Design review of an antibody Fv against a Lactobacillus rhodanese domain-containing protein

The target is a rhodanese domain-containing protein from Lactobacillus, or possibly one domain of it: MTAISIKDINRHLNGSSNCYIIDVRSPVEFATGHIPKSINFPLDELHNFKFPKHHSYLFICNNGKRAKAAYKHLKEMGYSYIFHVKENIFSWSGQLSYDF

The starting Fv, numbered sequentially along each chain, is: VH: QVQLPESGPRLVKPSETLSLTCSVSGELSPDYLVLDTWIRQHPGKGLEWIGNIFDNGRSNYSPSLKTRLTISIDTSKNQFYLRLNSATAADTAVYYCARTWRDKYLSPEGQGIKEVWGQGTTVTVSS VL: DIVMTQSPLSLPVTPGEPASISCRSSQSLQSSSGKNRLDWYLQKPGQSPQLLIYLASKRASGVPDRFSGSGSGTYFTLKISRVEAEDVGVYYCMQIYVYPSTFGQGTKVEIK

Computed backbone of the complex, before any changes:
């Protein structure tokens, strides 16, 4: 399934090599707290997304809306191994990083 | 010049709430993001991060204190707060507040990070 | 939590000579953008801590150029090229990569 639960992120990361978390929130939202090693790529910049199409990408945001939009946009750009997280990033049970 | 005096009761009885206020004197510019932090130092010991709060209201807490801890901000008063419920003698420490300013465009390399600490206030938790 | 280990814990120095303090983290402090999220602080006797170095190697405003930071990943060094009497106090490293942020135990620098 392309819509995934935040509880399943580690299963996806462990189940595929070259699987990455793409945080589509604003730079300020990312700076104040994000999943460690995730990559900030704001939704309004996705037209510049050039990462390899054979990798897997998990899109995340605050409520799933921007993540779902990012999924749809990259699907139209020809990406096949893409998923979107349903829940708020702050229901993540692990540690958060910040970049302030 | 920016100053961050801490204020609140210096003596707290066990089981009561430890409450501190950090009052920031100085100008906040719309071109800066702000991170407010509480740190404590037990007698004769090193520094311990307690938690922080961003000017957007996002707060983060030390896991050892999380169940008892609230950090909040009042931007209209330029103040931020520490509440630690159910105080014990182990909470006896010097408490510091600190503010970090960052360019709103999030370019830390060339901006020169500005950070100012309060002078610290000693809180004793004792019967 | 990331454990920060400083060495040495006590550092007697002679004024005019160099000093070096190391800080080791239990996990890499390098963010996805390649920046090392490690700060150095000095707490002079009777004072609040003050920021000396941020992002492992950048001097904070007003910090003399005799202070320098280096390192990456899990191992970091603070160097003082020529120690002055005003440099005495306790030096702390702090990781600001993941919550909770954590300090090293401190290194007490004193004139011998």
């Amino acid at each position: 399934m392309t819509a995934i639960s935040i509880k399943d992120i580690n299963r996806h990361l462990n189940g595929s090599s070259n699987c990455y978390i793409i945080d589509v929130r604003s730079p300020v939202e990312f700076a104040t707290g994000h999943i460690p090693k995730s990559i900030n790529f704001p939704l309004d910049e996705l037209h510049n997304f050039k990462f390899p199409k054979h990798h897997s990408y998990l899109f995340i945001c605050n409520n799933g809306k921007r993540a779902k939009a990012a999924y749809k946009h990259l699907k139209e750009m020809g990406y096949s191994y893409i998923f979107h997280v349903k829940e708020n990033i702050f229901s993540w049970s692990g540690q958060l990083s910040y970049d302030f | 010049q920016v100053q961050l005096p801490e204020s609140g009761p210096r003596l707290v009885k066990p089981s009561e709430t430890l409450s501190l206020t950090c009052s920031v004197s100085g100008e906040l510019s719309p071109d800066y993001l702000v991170l407010d932090t509480w740190i404590r130092q037990h007698p004769g010991k090193g520094l311990e991060w307690i938690g922080n709060i961003f000017d957007n209201g996002r707060s983060n807490y030390s896991p050892s204190l999380k169940t008892r801890l609230t950090i909040s901000i009042d931007t209209s008063k330029n103040q931020f707060y520490l509440r630690l419920n159910s105080a014990t003698a182990a909470d006896t420490a010097v408490y510091y507040c600190a503010r970090t300013w960052r360019d709103k465009y999030l370019s830390p390399e060339g901006q020169g990070i500005k950070e100012v600490w309060g002078q610290g206030t000693t809180v004793t938790v004792s019967s | 939590d990331i454990v920060m280990t400083q060495s040495p814990l006590s550092l007697p120095v002679t004024p005019g000579e160099p000093a070096s303090i190391s800080c080791r983290s239990s996990q890499s402090l390098q963010s996805s953008s390649g920046k090392n999220r490690l700060d150095w602080y000095l707490q002079k006797p009777g004072q609040s801590p003050q920021l000396l170095i941020y992002l492992a190697s950048k001097r904070a405003s007003g910090v003399p150029d005799r202070f320098s930071g280096s390192g990456s990943g899990t191992y970091f060094t603070l160097k003082i090229s020529r120690v002055e009497a005003e440099d005495v106090g306790v030096y702390y490293c702090m990781q600001i990569y993941v919550y909770p942020s954590t300090f090293g135990q401190g290194t007490k620098v004193e004139i011998k």

All structures and binding outcomes here are predictions, with no experimental measurement behind them.

The first variant pairs light-chain Y97T and Y99A in CDR-L3, and it scores below the starting design. Light-chain Y97 lies against target S97, while light-chain Y99 rests on target L96 and Y98 and hydrogen-bonds to the backbone of target T32. The smaller residues give up these side-chain contacts, along with a backbone bond to target Y98. Lost aromatic surface is a likely cause, though the cost cannot be divided between the substitutions.

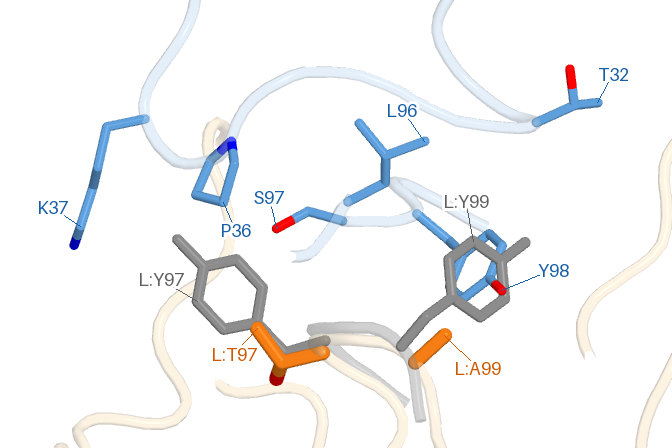
Light-chain Y97T and Y99A near target T32, L96, S97 and Y98, with old side chains in gray, new ones in orange and target residues in blue. Each close-up shows one of several predicted models, with close polar atoms joined by dashes; the text goes by what most predictions agree on, which may be fewer bonds.

With light-chain Y97I alone, predicted affinity is lower than at the start. Isoleucine preserves the backbone hydrogen bonds to target S97 and Y98 but loses the packing against S97. A branched hydrophobic side chain seems a poor stand-in for the flat ring.

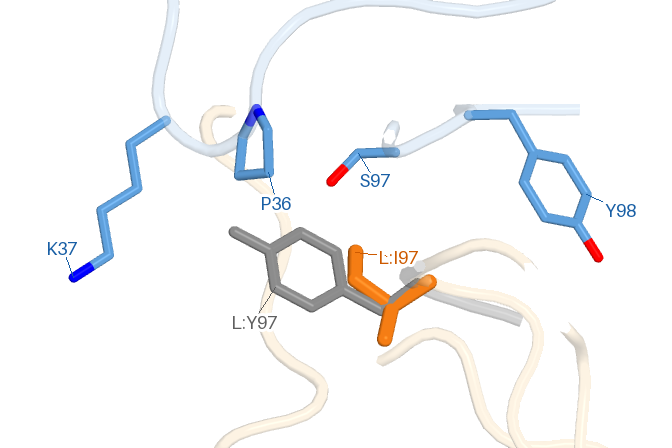
Light-chain Y97I beside target P36, K37, S97 and Y98.

Combining light-chain Y97S with Y99A is predicted to be severely damaging. The Fv can no longer be placed on the target with confidence, so there are no new contacts to interpret. Removing both rings plausibly leaves CDR-L3 too little surface to settle against the target.

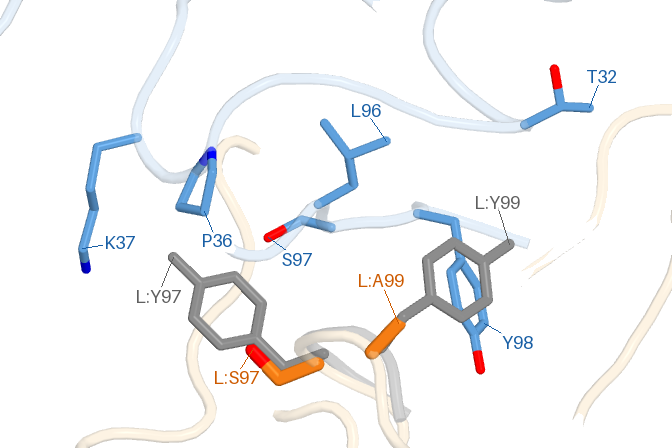
Light-chain Y97S and Y99A with target T32, L96, S97 and Y98.

Light-chain S101R scores far below the starting design. The original serine, also in CDR-L3, hydrogen-bonds to target Y98, whereas the arginine variant yields no reliable binding geometry. A long, charged side chain may not fit the space the serine occupies.

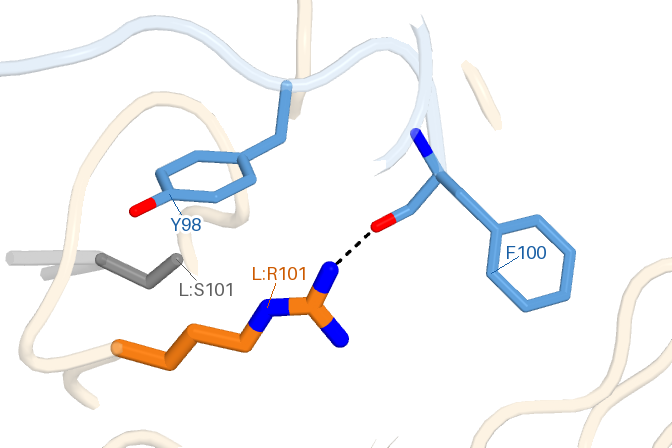
Light-chain S101R near target Y98 and F100.

Heavy-chain R102K, in CDR-H3, is predicted to be tolerated, with no real gain. Lysine still lies against target F100 but drops the hydrogen bond that arginine makes to the backbone of target D99. That bond appears dispensable when a long, positive side chain remains. The starting design is still the current lead.

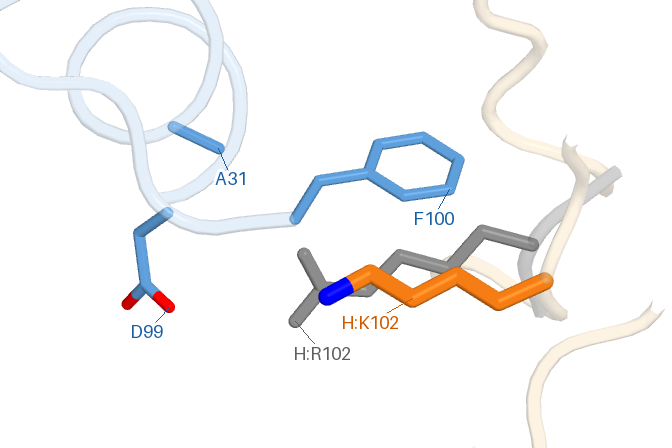
Heavy-chain R102K beside target A31, D99 and F100.

The modelled interaction gets stronger with light-chain Y99F, which becomes the current lead. Removing the hydroxyl costs the hydrogen bond to target T32, but the ring stays against target L96 and Y98, and the backbone bonds to target Q95 and L96 persist. Heavy-chain N56 now hydrogen-bonds to T32, heavy-chain F54 reaches target Y98, and light-chain V98 meets target L96, while light-chain I96 loosens its contact with Y98. The ring is probably what matters here, and losing the hydroxyl may let its neighbors settle more closely.

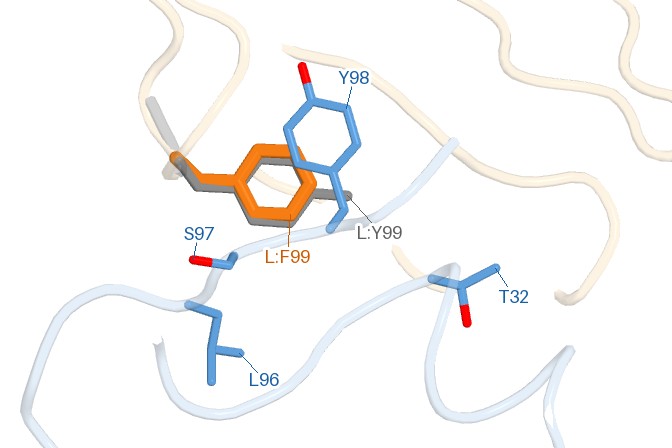
Light-chain Y99F among target T32, L96, S97 and Y98.

On this new background, light-chain S101R is computed to be unfavorable. Arginine forfeits the hydrogen bond to target Y98 and only grazes target F100, and light-chain F99 loses its packing against target L96. This fits the idea that arginine is too long for the site and disturbs the loop.

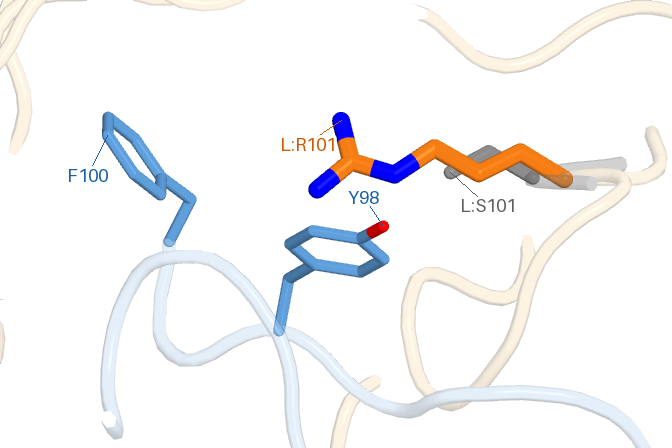
Light-chain S101R with target Y98 and F100.

Heavy-chain G110R together with light-chain I96T scores above the current lead, and both are carried forward. In CDR-L3, threonine sits against target Y98, which the isoleucine had been only brushing. Heavy-chain position 110, in CDR-H3, has no lasting target contact as either glycine or arginine, although heavy-chain K104 takes over from heavy-chain L33 against target V28. The gain could reflect a closer fit at Y98, a shift in CDR-H3 or both, since neither substitution is tested alone.

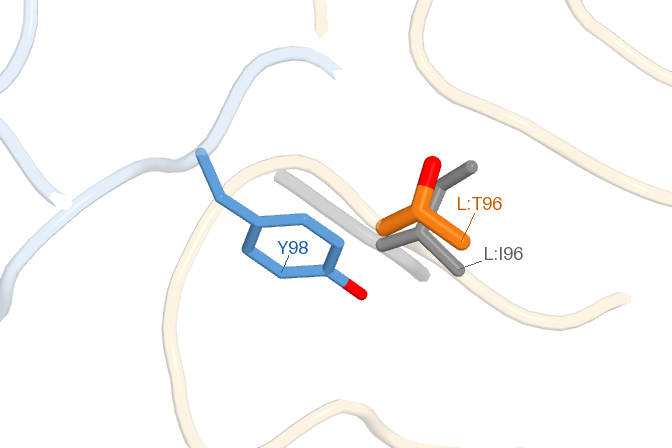
Light-chain I96T next to target Y98.

Heavy-chain D55N leaves predicted affinity essentially unchanged and is not kept. Neither residue makes steady contact with the target from this CDR-H2 position, so removing the charge seems to matter little. The neighboring heavy-chain N56 gains some packing against target T32, without apparent benefit.

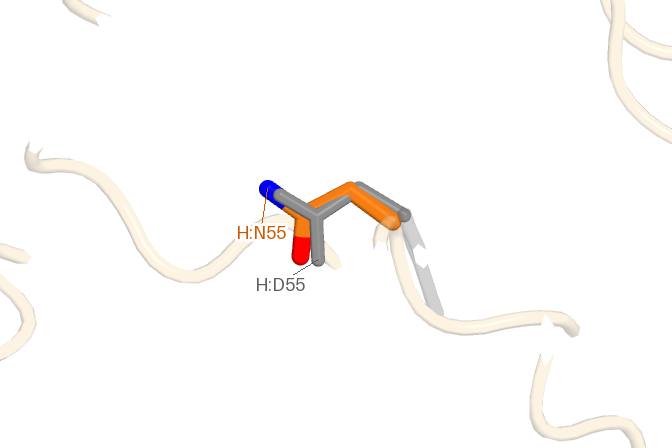
Heavy-chain D55N, with no target residue close enough to be drawn.

Heavy-chain V34I, in CDR-H1, scores level with the current lead, which stays in place. Valine and isoleucine both only skim target F100, so the added carbon makes no useful new contact.

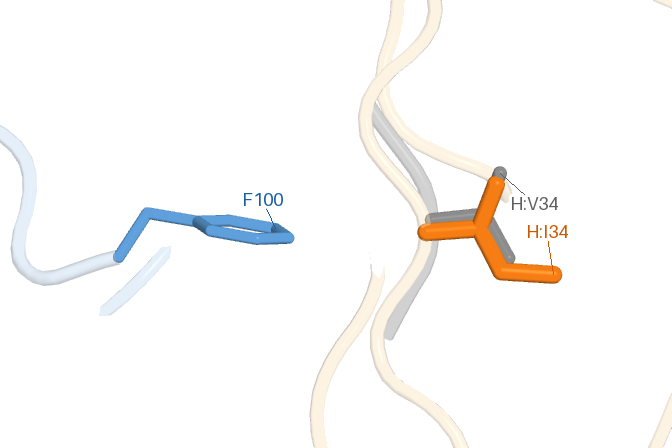
Heavy-chain V34I near target F100.

Light-chain K35R, in CDR-L1, is computed to be neutral and is not adopted. Lysine and arginine each form a salt bridge with target D99, suggesting that either positive group serves.

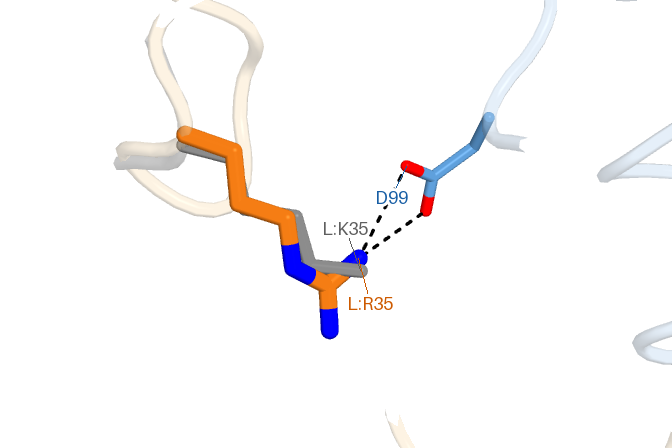
Light-chain K35R beside target D99.

When heavy-chain F54Y is combined with the reversion light-chain F99Y, the modelled interaction gets weaker. Heavy-chain Y54, in CDR-H2, stays against target T32 and F100 but loses target Y98. Light-chain Y99 keeps the phenylalanine's contacts without recovering its original bond to T32, and a regained backbone bond between light-chain Y97 and target Y98 does not rescue the variant. Added hydroxyls may be awkward in this aromatic cluster. That agrees with the earlier result at light-chain 99, but leaves the effect of F54Y alone unknown.

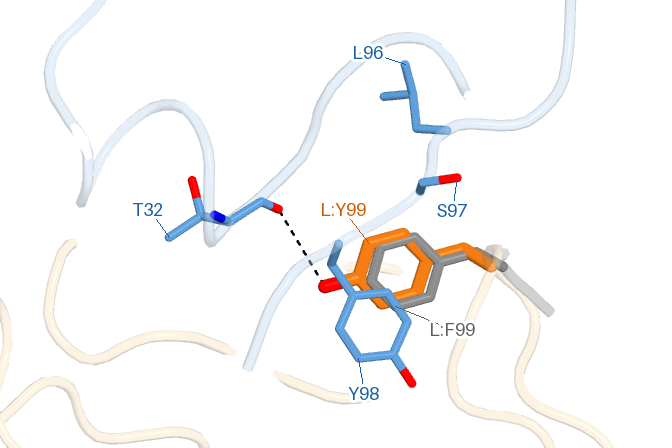
Light-chain F99Y among target T32, L96, S97 and Y98.

Predicted affinity is much lower with heavy-chain L33D in CDR-H1. Aspartate lies against target F100 just as leucine does, while heavy-chain K104 loses contact with target V28. The likely problem is chemical: a carboxylate pressed against a phenyl ring sheds water without gaining a polar partner.

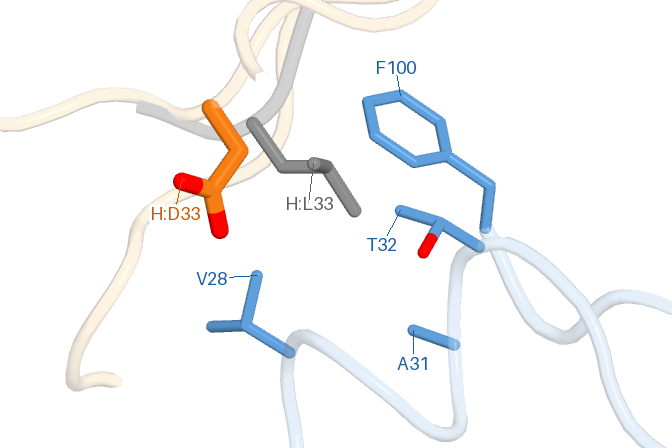
Heavy-chain L33D near target V28, A31, T32 and F100.

Light-chain Y97H scores below the current lead. Both residues make the same backbone hydrogen bond to target S97, so the contacts do not explain the drop. Taken with the isoleucine result, it suggests a preference for tyrosine's larger ring.

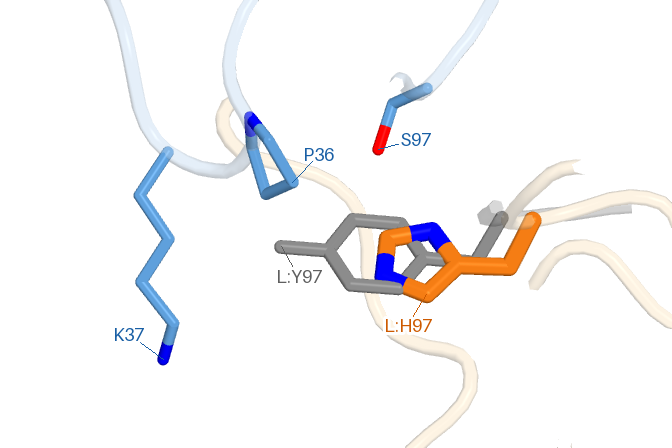
Light-chain Y97H beside target P36, K37 and S97.

Heavy-chain R102S is predicted to be damaging. Serine still touches target F100 but lacks the hydrogen bond to the backbone of target D99, and heavy-chain K104 leaves target V28 for a salt bridge with D99. Lysine lost the same hydrogen bond at no evident cost, so the penalty more likely comes from losing side-chain length or positive charge.

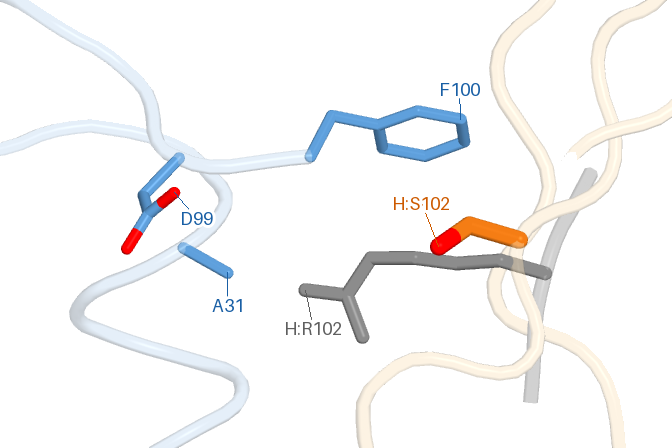
Heavy-chain R102S with target A31, D99 and F100.

Light-chain S101N is predicted to be advantageous and becomes the current lead. Asparagine keeps the hydrogen bond to target Y98 and adds packing against it, and heavy-chain L35 now meets that residue too. Light-chain V98 loses its contact with target S97, and light-chain F99 its packing against target L96. A modestly larger polar side chain seems to fill space beside Y98 that cannot take arginine.

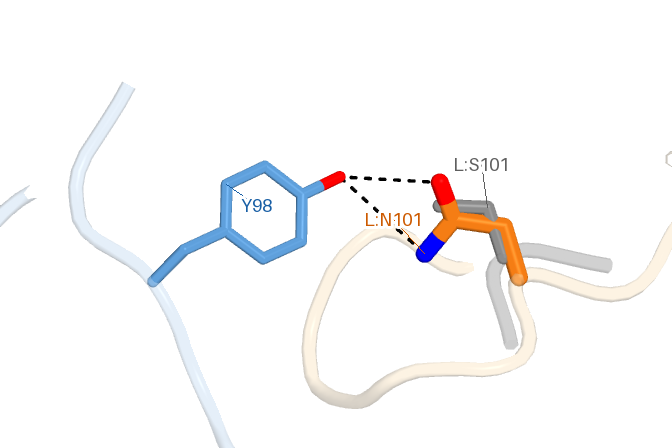
Light-chain S101N next to target Y98.

The best design overall carries heavy-chain G110R and light-chain I96T, Y99F and S101N. It scores far above the starting design, and its interface is predicted with confidence. Its sequence is: VH: QVQLPESGPRLVKPSETLSLTCSVSGELSPDYLVLDTWIRQHPGKGLEWIGNIFDNGRSNYSPSLKTRLTISIDTSKNQFYLRLNSATAADTAVYYCARTWRDKYLSPERQGIKEVWGQGTTVTVSS VL: DIVMTQSPLSLPVTPGEPASISCRSSQSLQSSSGKNRLDWYLQKPGQSPQLLIYLASKRASGVPDRFSGSGSGTYFTLKISRVEAEDVGVYYCMQTYVFPNTFGQGTKVEIK

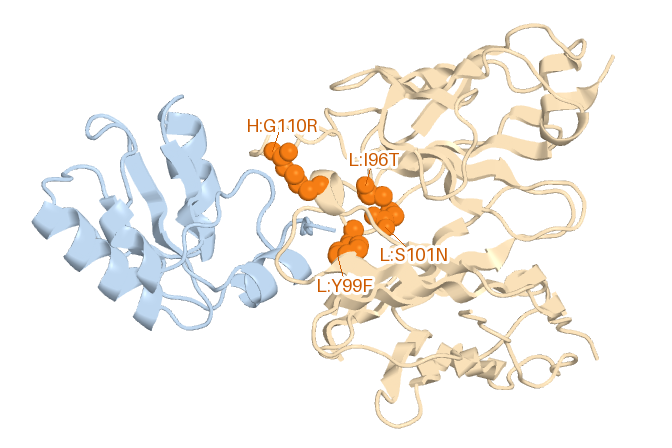
The final complex, with the target in pale blue, the binder in pale orange and side chains that differ from the start as orange spheres.

The predictions favor a binder that grips the target's C-terminal stretch, Q95 to F100, and encloses the rings of Y98 and F100. CDR-L3 hydrogen-bonds to this stretch through its backbone, and does best with tyrosine at light-chain 97, phenylalanine at 99 and a compact polar residue at 101, where asparagine is preferred. Light-chain T96 and heavy-chain R110 are favored as a pair.

Around target F100, the modelled interface relies on hydrophobic heavy-chain L33, L35 and F54, with a long, positive side chain at heavy-chain 102. Target D99 pairs with either lysine or arginine at light-chain 35, and light-chain R37 bonds to the target backbone nearby. Heavy-chain 34 and 55 appear indifferent to the conservative changes tried. The predictions argue against an acid at heavy-chain 33, serine at heavy-chain 102, arginine at light-chain 101, smaller replacements for the CDR-L3 aromatics, and tyrosines at heavy-chain 54 and light-chain 99 together.